User: A phenylalanine sits at the very end of this target, a bacterial polymerase nucleotidyl transferase domain-containing protein, in a site made of helix, strand and loop residues. I have a nanobody to consider against it.

Target sequence: MLYTSDTSRQIENIANLLADELNPERIILFGSYAWGVPAKDSDLDLLVIVPESDLKPTRRAIKAHRCLIGIPVAVDILVRTKAEVERAKTIPSSLIKKIVEKGKIIF

Starting nanobody: QVQLVESGGGLVQAEGSLRLSCLVSGDIFGSSFLGWYRQAPGKQREFVARINSTGGTHYADSVRGRFTISKDNSKKTLYLQMGSLQPEDTAVYYCRLVRYEDYWGQGTQVTVSS

Structure prediction before any mutation:
Amino acid sequence: MLYTSDTSRQIENIANLLADELNPERIILFGSYAWGVPAKDSDLDLLVIVPESDLKPTRRAIKAHRCLIGIPVAVDILVRTKAEVERAKTIPSSLIKKIVEKGKIIF
Amino acid sequence: QVQLVESGGGLVQAEGSLRLSCLVSGDIFGSSFLGWYRQAPGKQREFVARINSTGGTHYADSVRGRFTISKDNSKKTLYLQMGSLQPEDTAVYYCRLVRYEDYWGQGTQVTVSS
């Protein structure tokens, strides 16, 4: 997986911010930046795996986006618990299974 | 090829101290997330401490105030200074490095006797 140095620095910065805010077990890059050819305006697609959460997934995503206010890169964030990820891995064709198996670990 | 080699484990009495080291081979040390994890017999592997690529540190509640994570970029070495050790700190300690892939060391045993 090859990025420009500026793109790599932005991914690093985003991972630092998410790690500080969410204290995740893992953050995985997917989508065009992991599997394809990103366009200039492509979002960074991230799966954030946390040990547990009392929040609904949409509320988790809102919390994650708040720590990235002011970052000049568009990011699409999925936040899932470890239990949710393990369940999704049992489903053939699930997006989460593909992300865990083929994505690029950034945390 | 990236390899992580832990050292510094051993047997120590309660309230004692140890310093673990993790030597990283390869060129990816400086812009990586680095951390320590541990696994006690019959337990799941758990987070101990991490140092982010910008130098920020984070600790599990069970070790906060007793353990200090640090790194030396010139030596490509990650450290864990462990103080006030208790029997419940007994575990295999693993070094972890993340840079687009997840790298783990083989582990070093820490045994704290009462």

How should I read the effect of each mutation?

Expert: Every structure and outcome here is a computer prediction, and none has been confirmed by experiment. Each mutant of the binder is compared with the parent sequence, meaning the best design up to that point.

User: What does V98T in CDR3 do?

Expert: Predicted binding is reduced. Threonine keeps valine's branched shape but trades a methyl group for a hydroxyl. Neither the starting nanobody nor this mutant is placed reliably on the target, so contacts cannot explain the difference. Val98 stays.

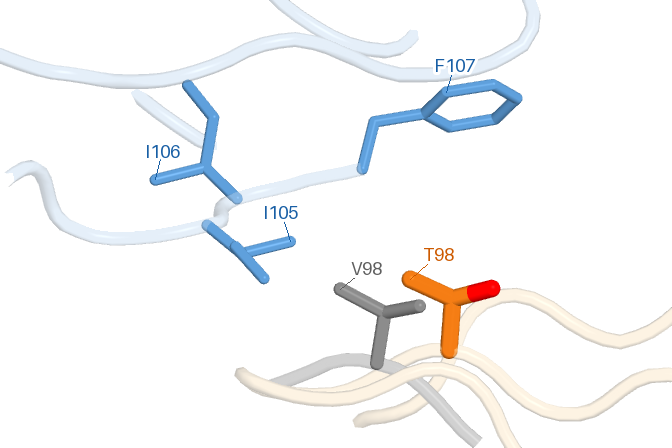
V98T near target Ile105, Ile106 and Phe107, with the old side chain in gray, the new one in orange and target residues in blue. Each close-up shows one of several predicted models, with close polar atoms joined by dashes; the text counts only contacts that most of the models share.

User: And R96M, in the same loop?

Expert: It is predicted to destabilize the complex. Methionine removes a positive charge while keeping a long side chain, but with both poses uncertain, no particular interaction can be blamed. The binder keeps Arg96.

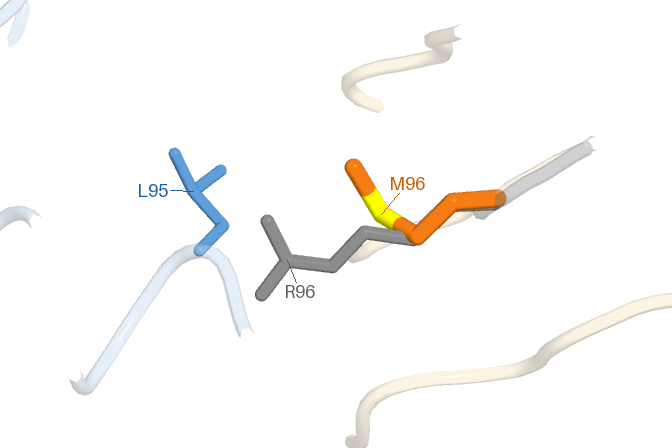
R96M with target Leu95, the old binder superimposed on the new pose.

User: What about T54N in CDR2 together with Y100F in CDR3?

Expert: Predicted binding is improved, and this mutant becomes the parent sequence. The nanobody now has a well-defined position. Its Asn54 rests against target Asn16 on the helix, while its Phe100 touches target Met1 and Ile106 and forms a main-chain hydrogen bond with Ile105. Losing the tyrosine hydroxyl may suit those nonpolar neighbors, but the mutations arrive together, so neither can take the credit alone.

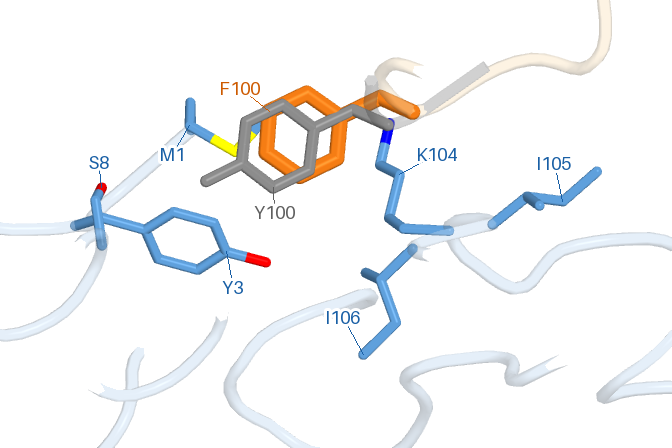
Y100F with target Met1, Tyr3, Ser8, Lys104, Ile105 and Ile106.

User: How does F100I compare?

Expert: This mutation reduces predicted binding, so Phe100 stays. The ring lies against target Met1 and Ile106, whereas the isoleucine mutant has no dependable placement. Isoleucine is also hydrophobic, which suggests that the ring's reach or flat shape matters.

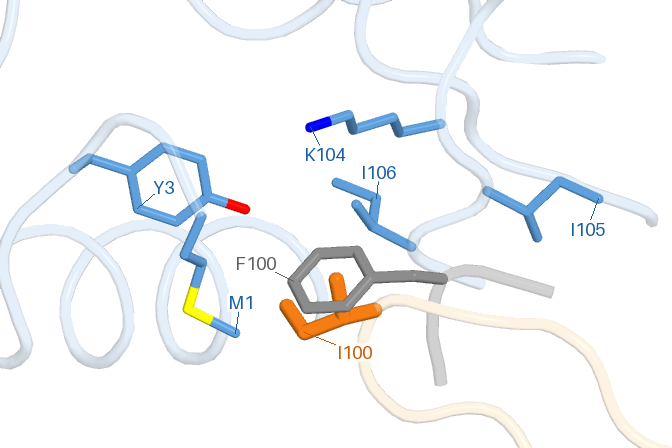
F100I with target Met1, Tyr3, Lys104, Ile105 and Ile106.

User: What happens with F33E in CDR1?

Expert: It is predicted to destabilize the complex greatly. Binder Phe33 meets that terminal phenylalanine of the target, Phe107, and with glutamate the pose becomes uncertain. A carboxylate is costly to bury and is probably a poor partner for the target's ring.

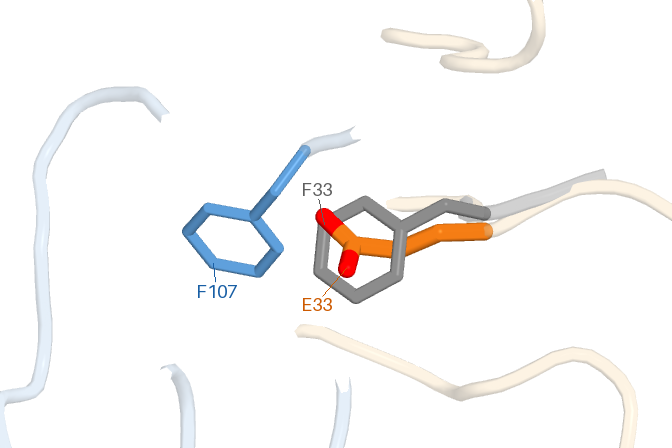
F33E beside target Phe107, the mutant overlaid on the earlier design's pose.

User: And R50I in CDR2?

Expert: Predicted binding is sharply reduced. Binder Arg50 hydrogen-bonds to target Asn23 and the backbone of Ala19, and lies against Ala19 and Phe107. An isoleucine side chain cannot donate hydrogen bonds, which may be why the mutant has no clear binding position.

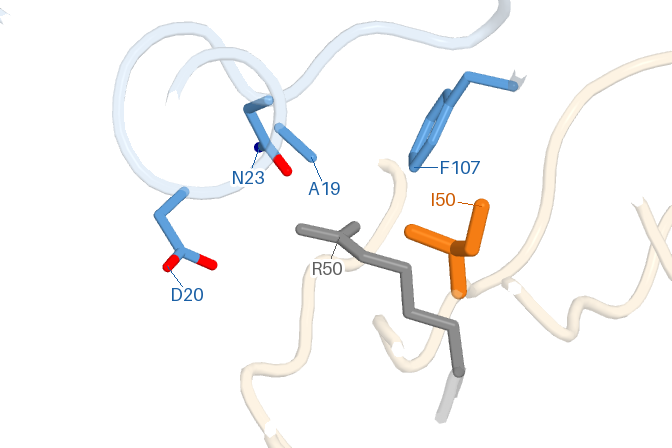
R50I with target Ala19, Asp20, Asn23 and Phe107.

User: What if the mutation there is R50H?

Expert: That also greatly reduces predicted binding and leaves the pose unresolved. Histidine can form hydrogen bonds, but it is shorter than arginine and mostly neutral, so it probably cannot span target Ala19, Asn23 and Phe107. Arg50 is retained.

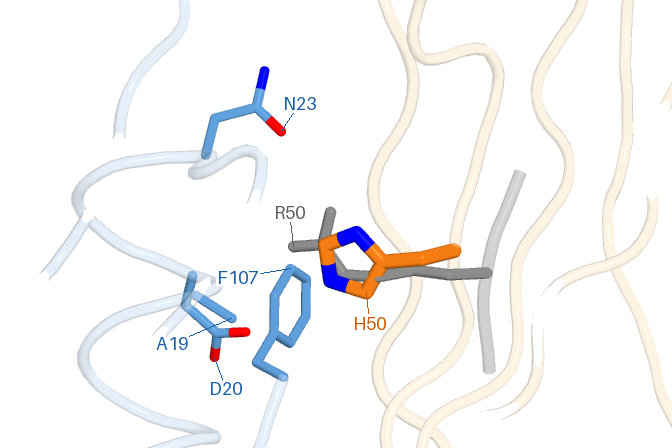
R50H with target Ala19, Asp20, Asn23 and Phe107.

User: What does E101G in CDR3 do?

Expert: It is predicted to stabilize the complex and joins the parent sequence. Binder Glu101 only grazes target Ile105, whereas Gly101 makes a backbone-to-backbone hydrogen bond with it. Binder Phe100 gives up its own bond to Ile105 and gains contact with target Ser8 and Ile11. Elsewhere, the backbone of binder Asn54 gains a hydrogen bond to target Asn16, and binder Arg50 loses its packing against target Ala19. Glycine's flexibility may let the loop settle more comfortably along the target strand, though removing the charge could also contribute.

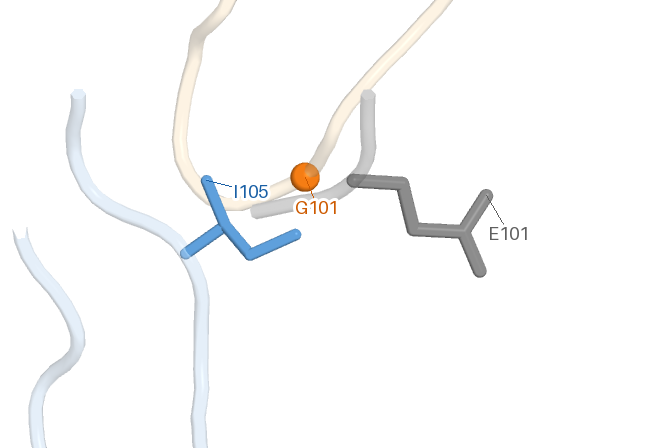
E101G beside target Ile105.

User: How about F33Y combined with V98T?

Expert: Together they reduce predicted binding, and neither is kept. Binder Phe33 touches target Ala15, Asn16 and Phe107; Tyr33 adds a hydrogen bond to Asn16 but loses Ala15. Binder Val98 covers target Ile105, Ile106 and Phe107, while Thr98 reaches only Phe107.

Binder Arg99 picks up contacts with target Glu12 and Ile106. However, the backbones of binder Ser53 and Asn54 lose their hydrogen bonds to target Asn16, and binder Arg96 loses its bond to the backbone of target Phe107. The lost packing and bonds plausibly outweigh the gains. V98T alone was unfavorable in the starting sequence, but its share here cannot be separated.

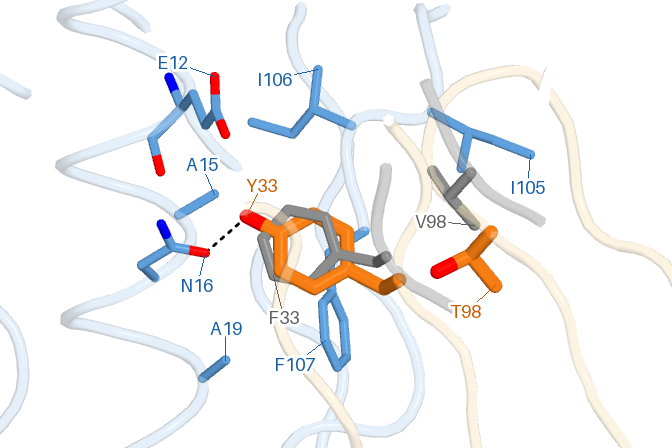
F33Y and V98T with target Glu12, Ala15, Asn16, Ala19, Ile105, Ile106 and Phe107.

User: And F33S?

Expert: A large drop in binding is predicted, and the nanobody can no longer be placed with confidence. Serine is small and polar, so it would probably leave a gap where binder Phe33 sits among target Ala15, Asn16 and Phe107.

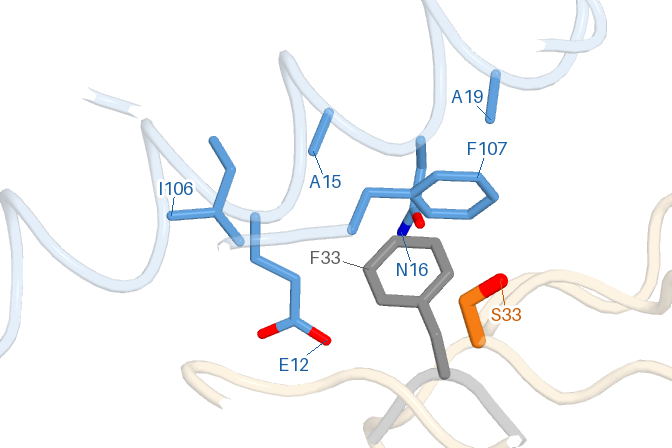
F33S with target Glu12, Ala15, Asn16, Ala19, Ile106 and Phe107.

User: What is the effect of N54A?

Expert: It is predicted to destabilize the complex. Binder Asn54 leans on target Asn16 and bonds to it through the main chain, while Ala54 makes no consistent contact. Binder Ser53 also loses its backbone bond to Asn16, and binder Phe33 parts from target Ala15 and Asn16. New contacts appear, from binder Ser32 to target Glu12 and Ile106, along with a salt bridge from binder Arg50 to target Asp20, but they apparently do not compensate. Asn54 stays, and may help seat its neighbors on the helix.

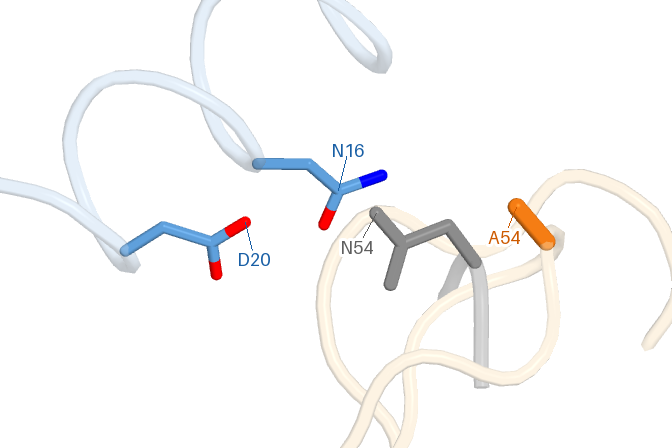
N54A with target Asn16 and Asp20.

User: What about F33Q with F100R?

Expert: Predicted binding is much reduced, with no trustworthy pose. The binder loses two rings at once: Phe33, against target Ala15, Asn16 and Phe107, and Phe100, against target Tyr3, Ser8, Ile11 and Ile106. Polar or charged side chains probably suit these largely nonpolar patches poorly, although the cost of each mutation is unknown.

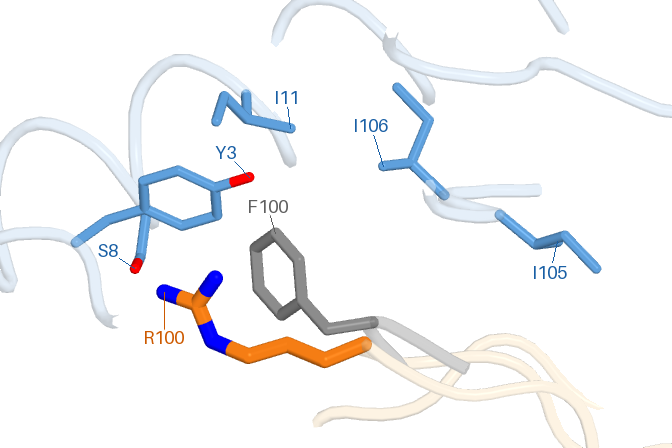
F100R with target Tyr3, Ser8, Ile11, Ile105 and Ile106, the mutant overlaid on the earlier design's pose.

User: How does D102K in CDR3 fare?

Expert: It is predicted to destabilize the complex severely. Binder Asp102 forms a salt bridge with target Arg26 and touches Ile105. The mutant's placement is uncertain, but lysine would bring a positive charge toward that arginine, probably replacing attraction with repulsion.

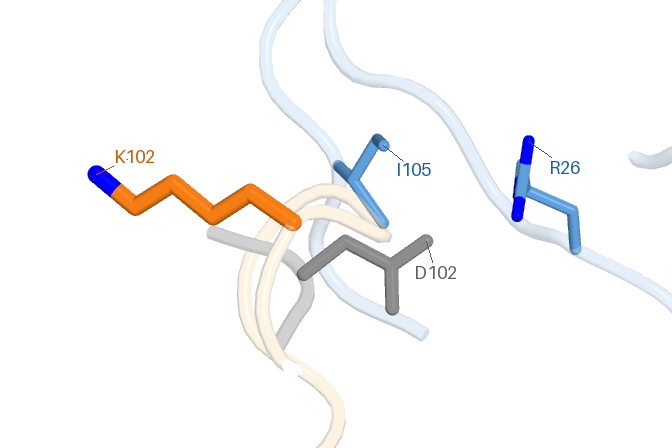
D102K with target Arg26 and Ile105, the mutant overlaid on the earlier design's pose.

User: And S31H in CDR1?

Expert: Predicted binding is greatly improved, and His31 enters the parent sequence. Binder Ser31 hardly reaches target Glu12, whereas histidine both lies against it and hydrogen-bonds to it. The larger side chain seems to close a gap to the helix, and its ring NH is a natural donor for an acidic partner.

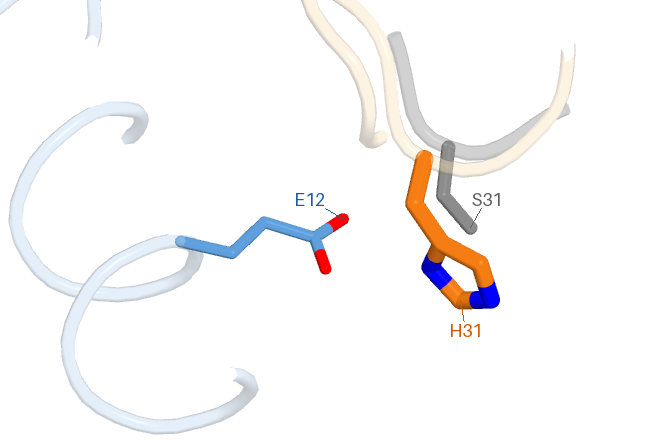
S31H beside target Glu12.

User: What does N54A do with His31 present?

Expert: Here it reduces predicted binding by a wide margin. Ala54 again lacks the hold that Asn54 has on target Asn16. Binder Ser53 loses its hydrogen bonds to Asn16, and binder Asn52 trades its bond to target Asp20 for contact with Asn16, while binder His58 takes up Asp20. In both backgrounds, then, alanine appears to disturb the surrounding CDR2 contacts, though these do not clearly explain why the penalty is larger now.

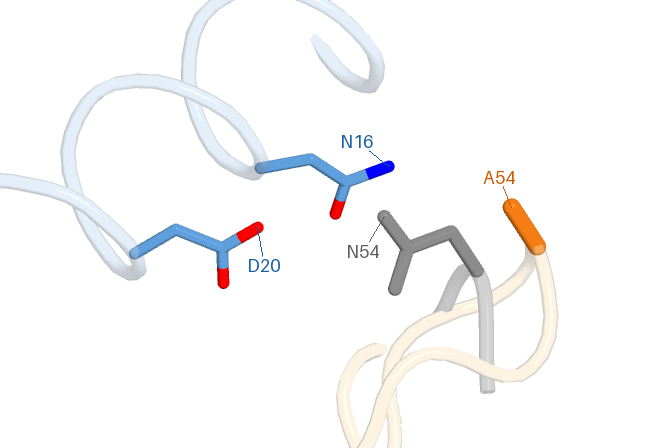
N54A in the His31 background, with target Asn16 and Asp20.

User: What about F33V?

Expert: Strong destabilization of the complex is predicted, and the pose becomes unreliable. Valine is nonpolar but probably too short to bridge target Ala15, Asn16 and Phe107 as binder Phe33 does. Among the replacements at this position, only tyrosine leaves a defined pose, which points to a need for an aromatic ring.

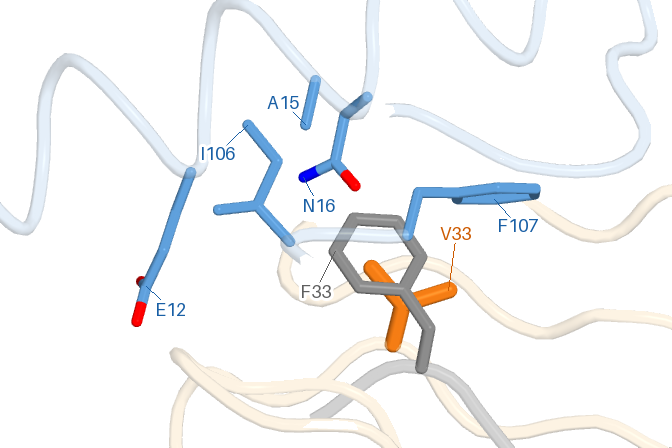
F33V with target Glu12, Ala15, Asn16, Ile106 and Phe107.

User: And N52F in CDR2?

Expert: Predicted binding falls steeply. Binder Asn52 hydrogen-bonds to target Asp20, and the mutant has no convincing position. Phenylalanine cannot make that bond, and its bulk may crowd this polar stretch of the helix.

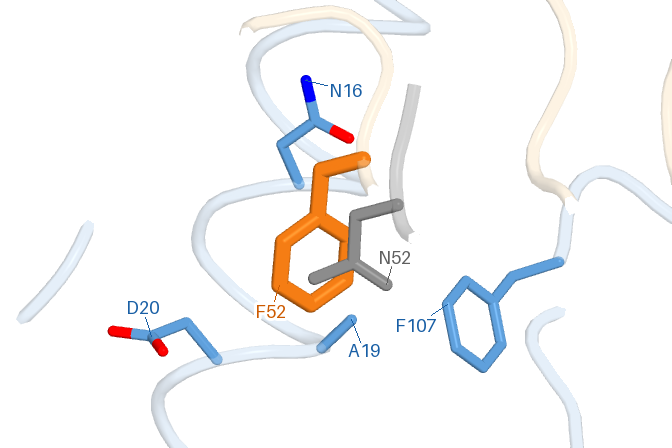
N52F with target Asn16, Ala19, Asp20 and Phe107.

User: How does R50T turn out?

Expert: It is predicted to destabilize the complex greatly, leaving the placement in doubt. Threonine has a hydroxyl but presumably lacks the length to bond to target Ala19 and Asn23 while touching Phe107, as binder Arg50 does. The same reading fits isoleucine and histidine.

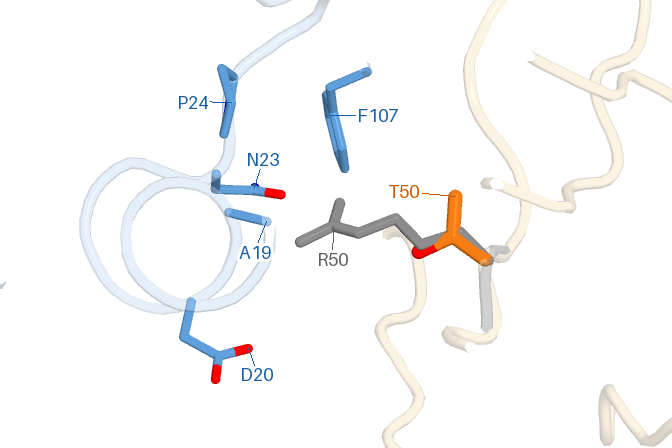
R50T with target Ala19, Asp20, Asn23, Pro24 and Phe107, the mutant overlaid on the earlier design's pose.

User: What does D102N do?

Expert: Predicted binding is heavily reduced, and no reliable pose emerges. Asparagine is close to binder Asp102 in size and could in principle still touch target Ile105, but it cannot form the salt bridge with target Arg26. Together with D102K, this suggests that the negative charge itself matters.

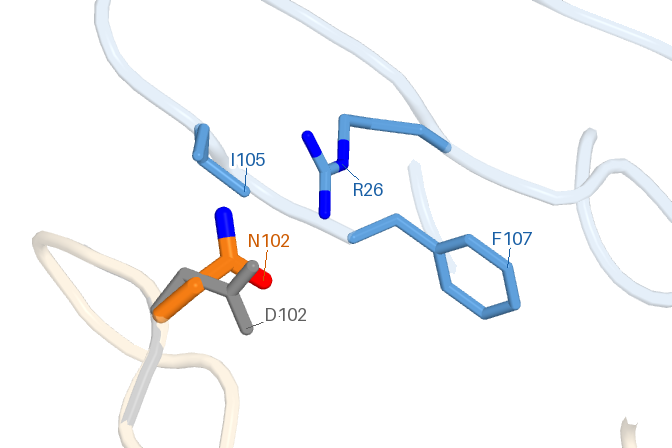
D102N with target Arg26, Ile105 and Phe107, the mutant overlaid on the earlier design's pose.

User: Which design comes out best overall?

Expert: The one carrying S31H, T54N, Y100F and E101G. Its predicted binding is greatly improved over the start, and its interface is modelled with confidence.

Final sequence: QVQLVESGGGLVQAEGSLRLSCLVSGDIFGHSFLGWYRQAPGKQREFVARINSNGGTHYADSVRGRFTISKDNSKKTLYLQMGSLQPEDTAVYYCRLVRFGDYWGQGTQVTVSS

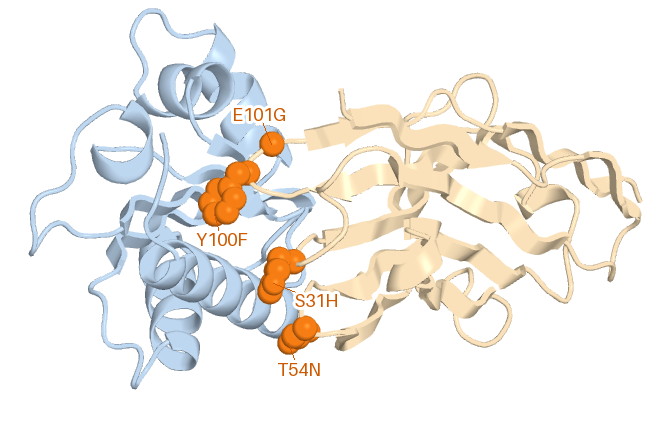
The whole final complex, with the target in pale blue, the binder in pale orange and side chains that differ from the start as orange spheres.

User: So what does this target want from a binder?

Expert: The predictions favor nonpolar cover around the target's terminal strand. Binder Phe33 links target Phe107 to the helix, binder Val98 lies across target Ile105 to Phe107, and binder Phe100 reaches from target Lys104 and Ile106 to Tyr3, Ser8 and Ile11. Glycine at binder position 101 pairs with the backbone of target Ile105.

Along the helix, they favor hydrogen-bonding residues: binder His31 for target Glu12, binder Ser53 and Asn54 for target Asn16, and binder Asn52 for target Asp20. They also favor two charged binder residues, the long Arg50 reaching target Ala19 and Asn23, and the acidic Asp102 facing target Arg26.

The changes they disfavor in the binder are small or polar replacements for Phe33, loss of the ring at 100, shorter side chains at 50, a bulky ring at 52, alanine at 54, and a neutral or positive residue at 102. Threonine at 98 and methionine at 96 are also disfavored, though the structural reasons are less clear.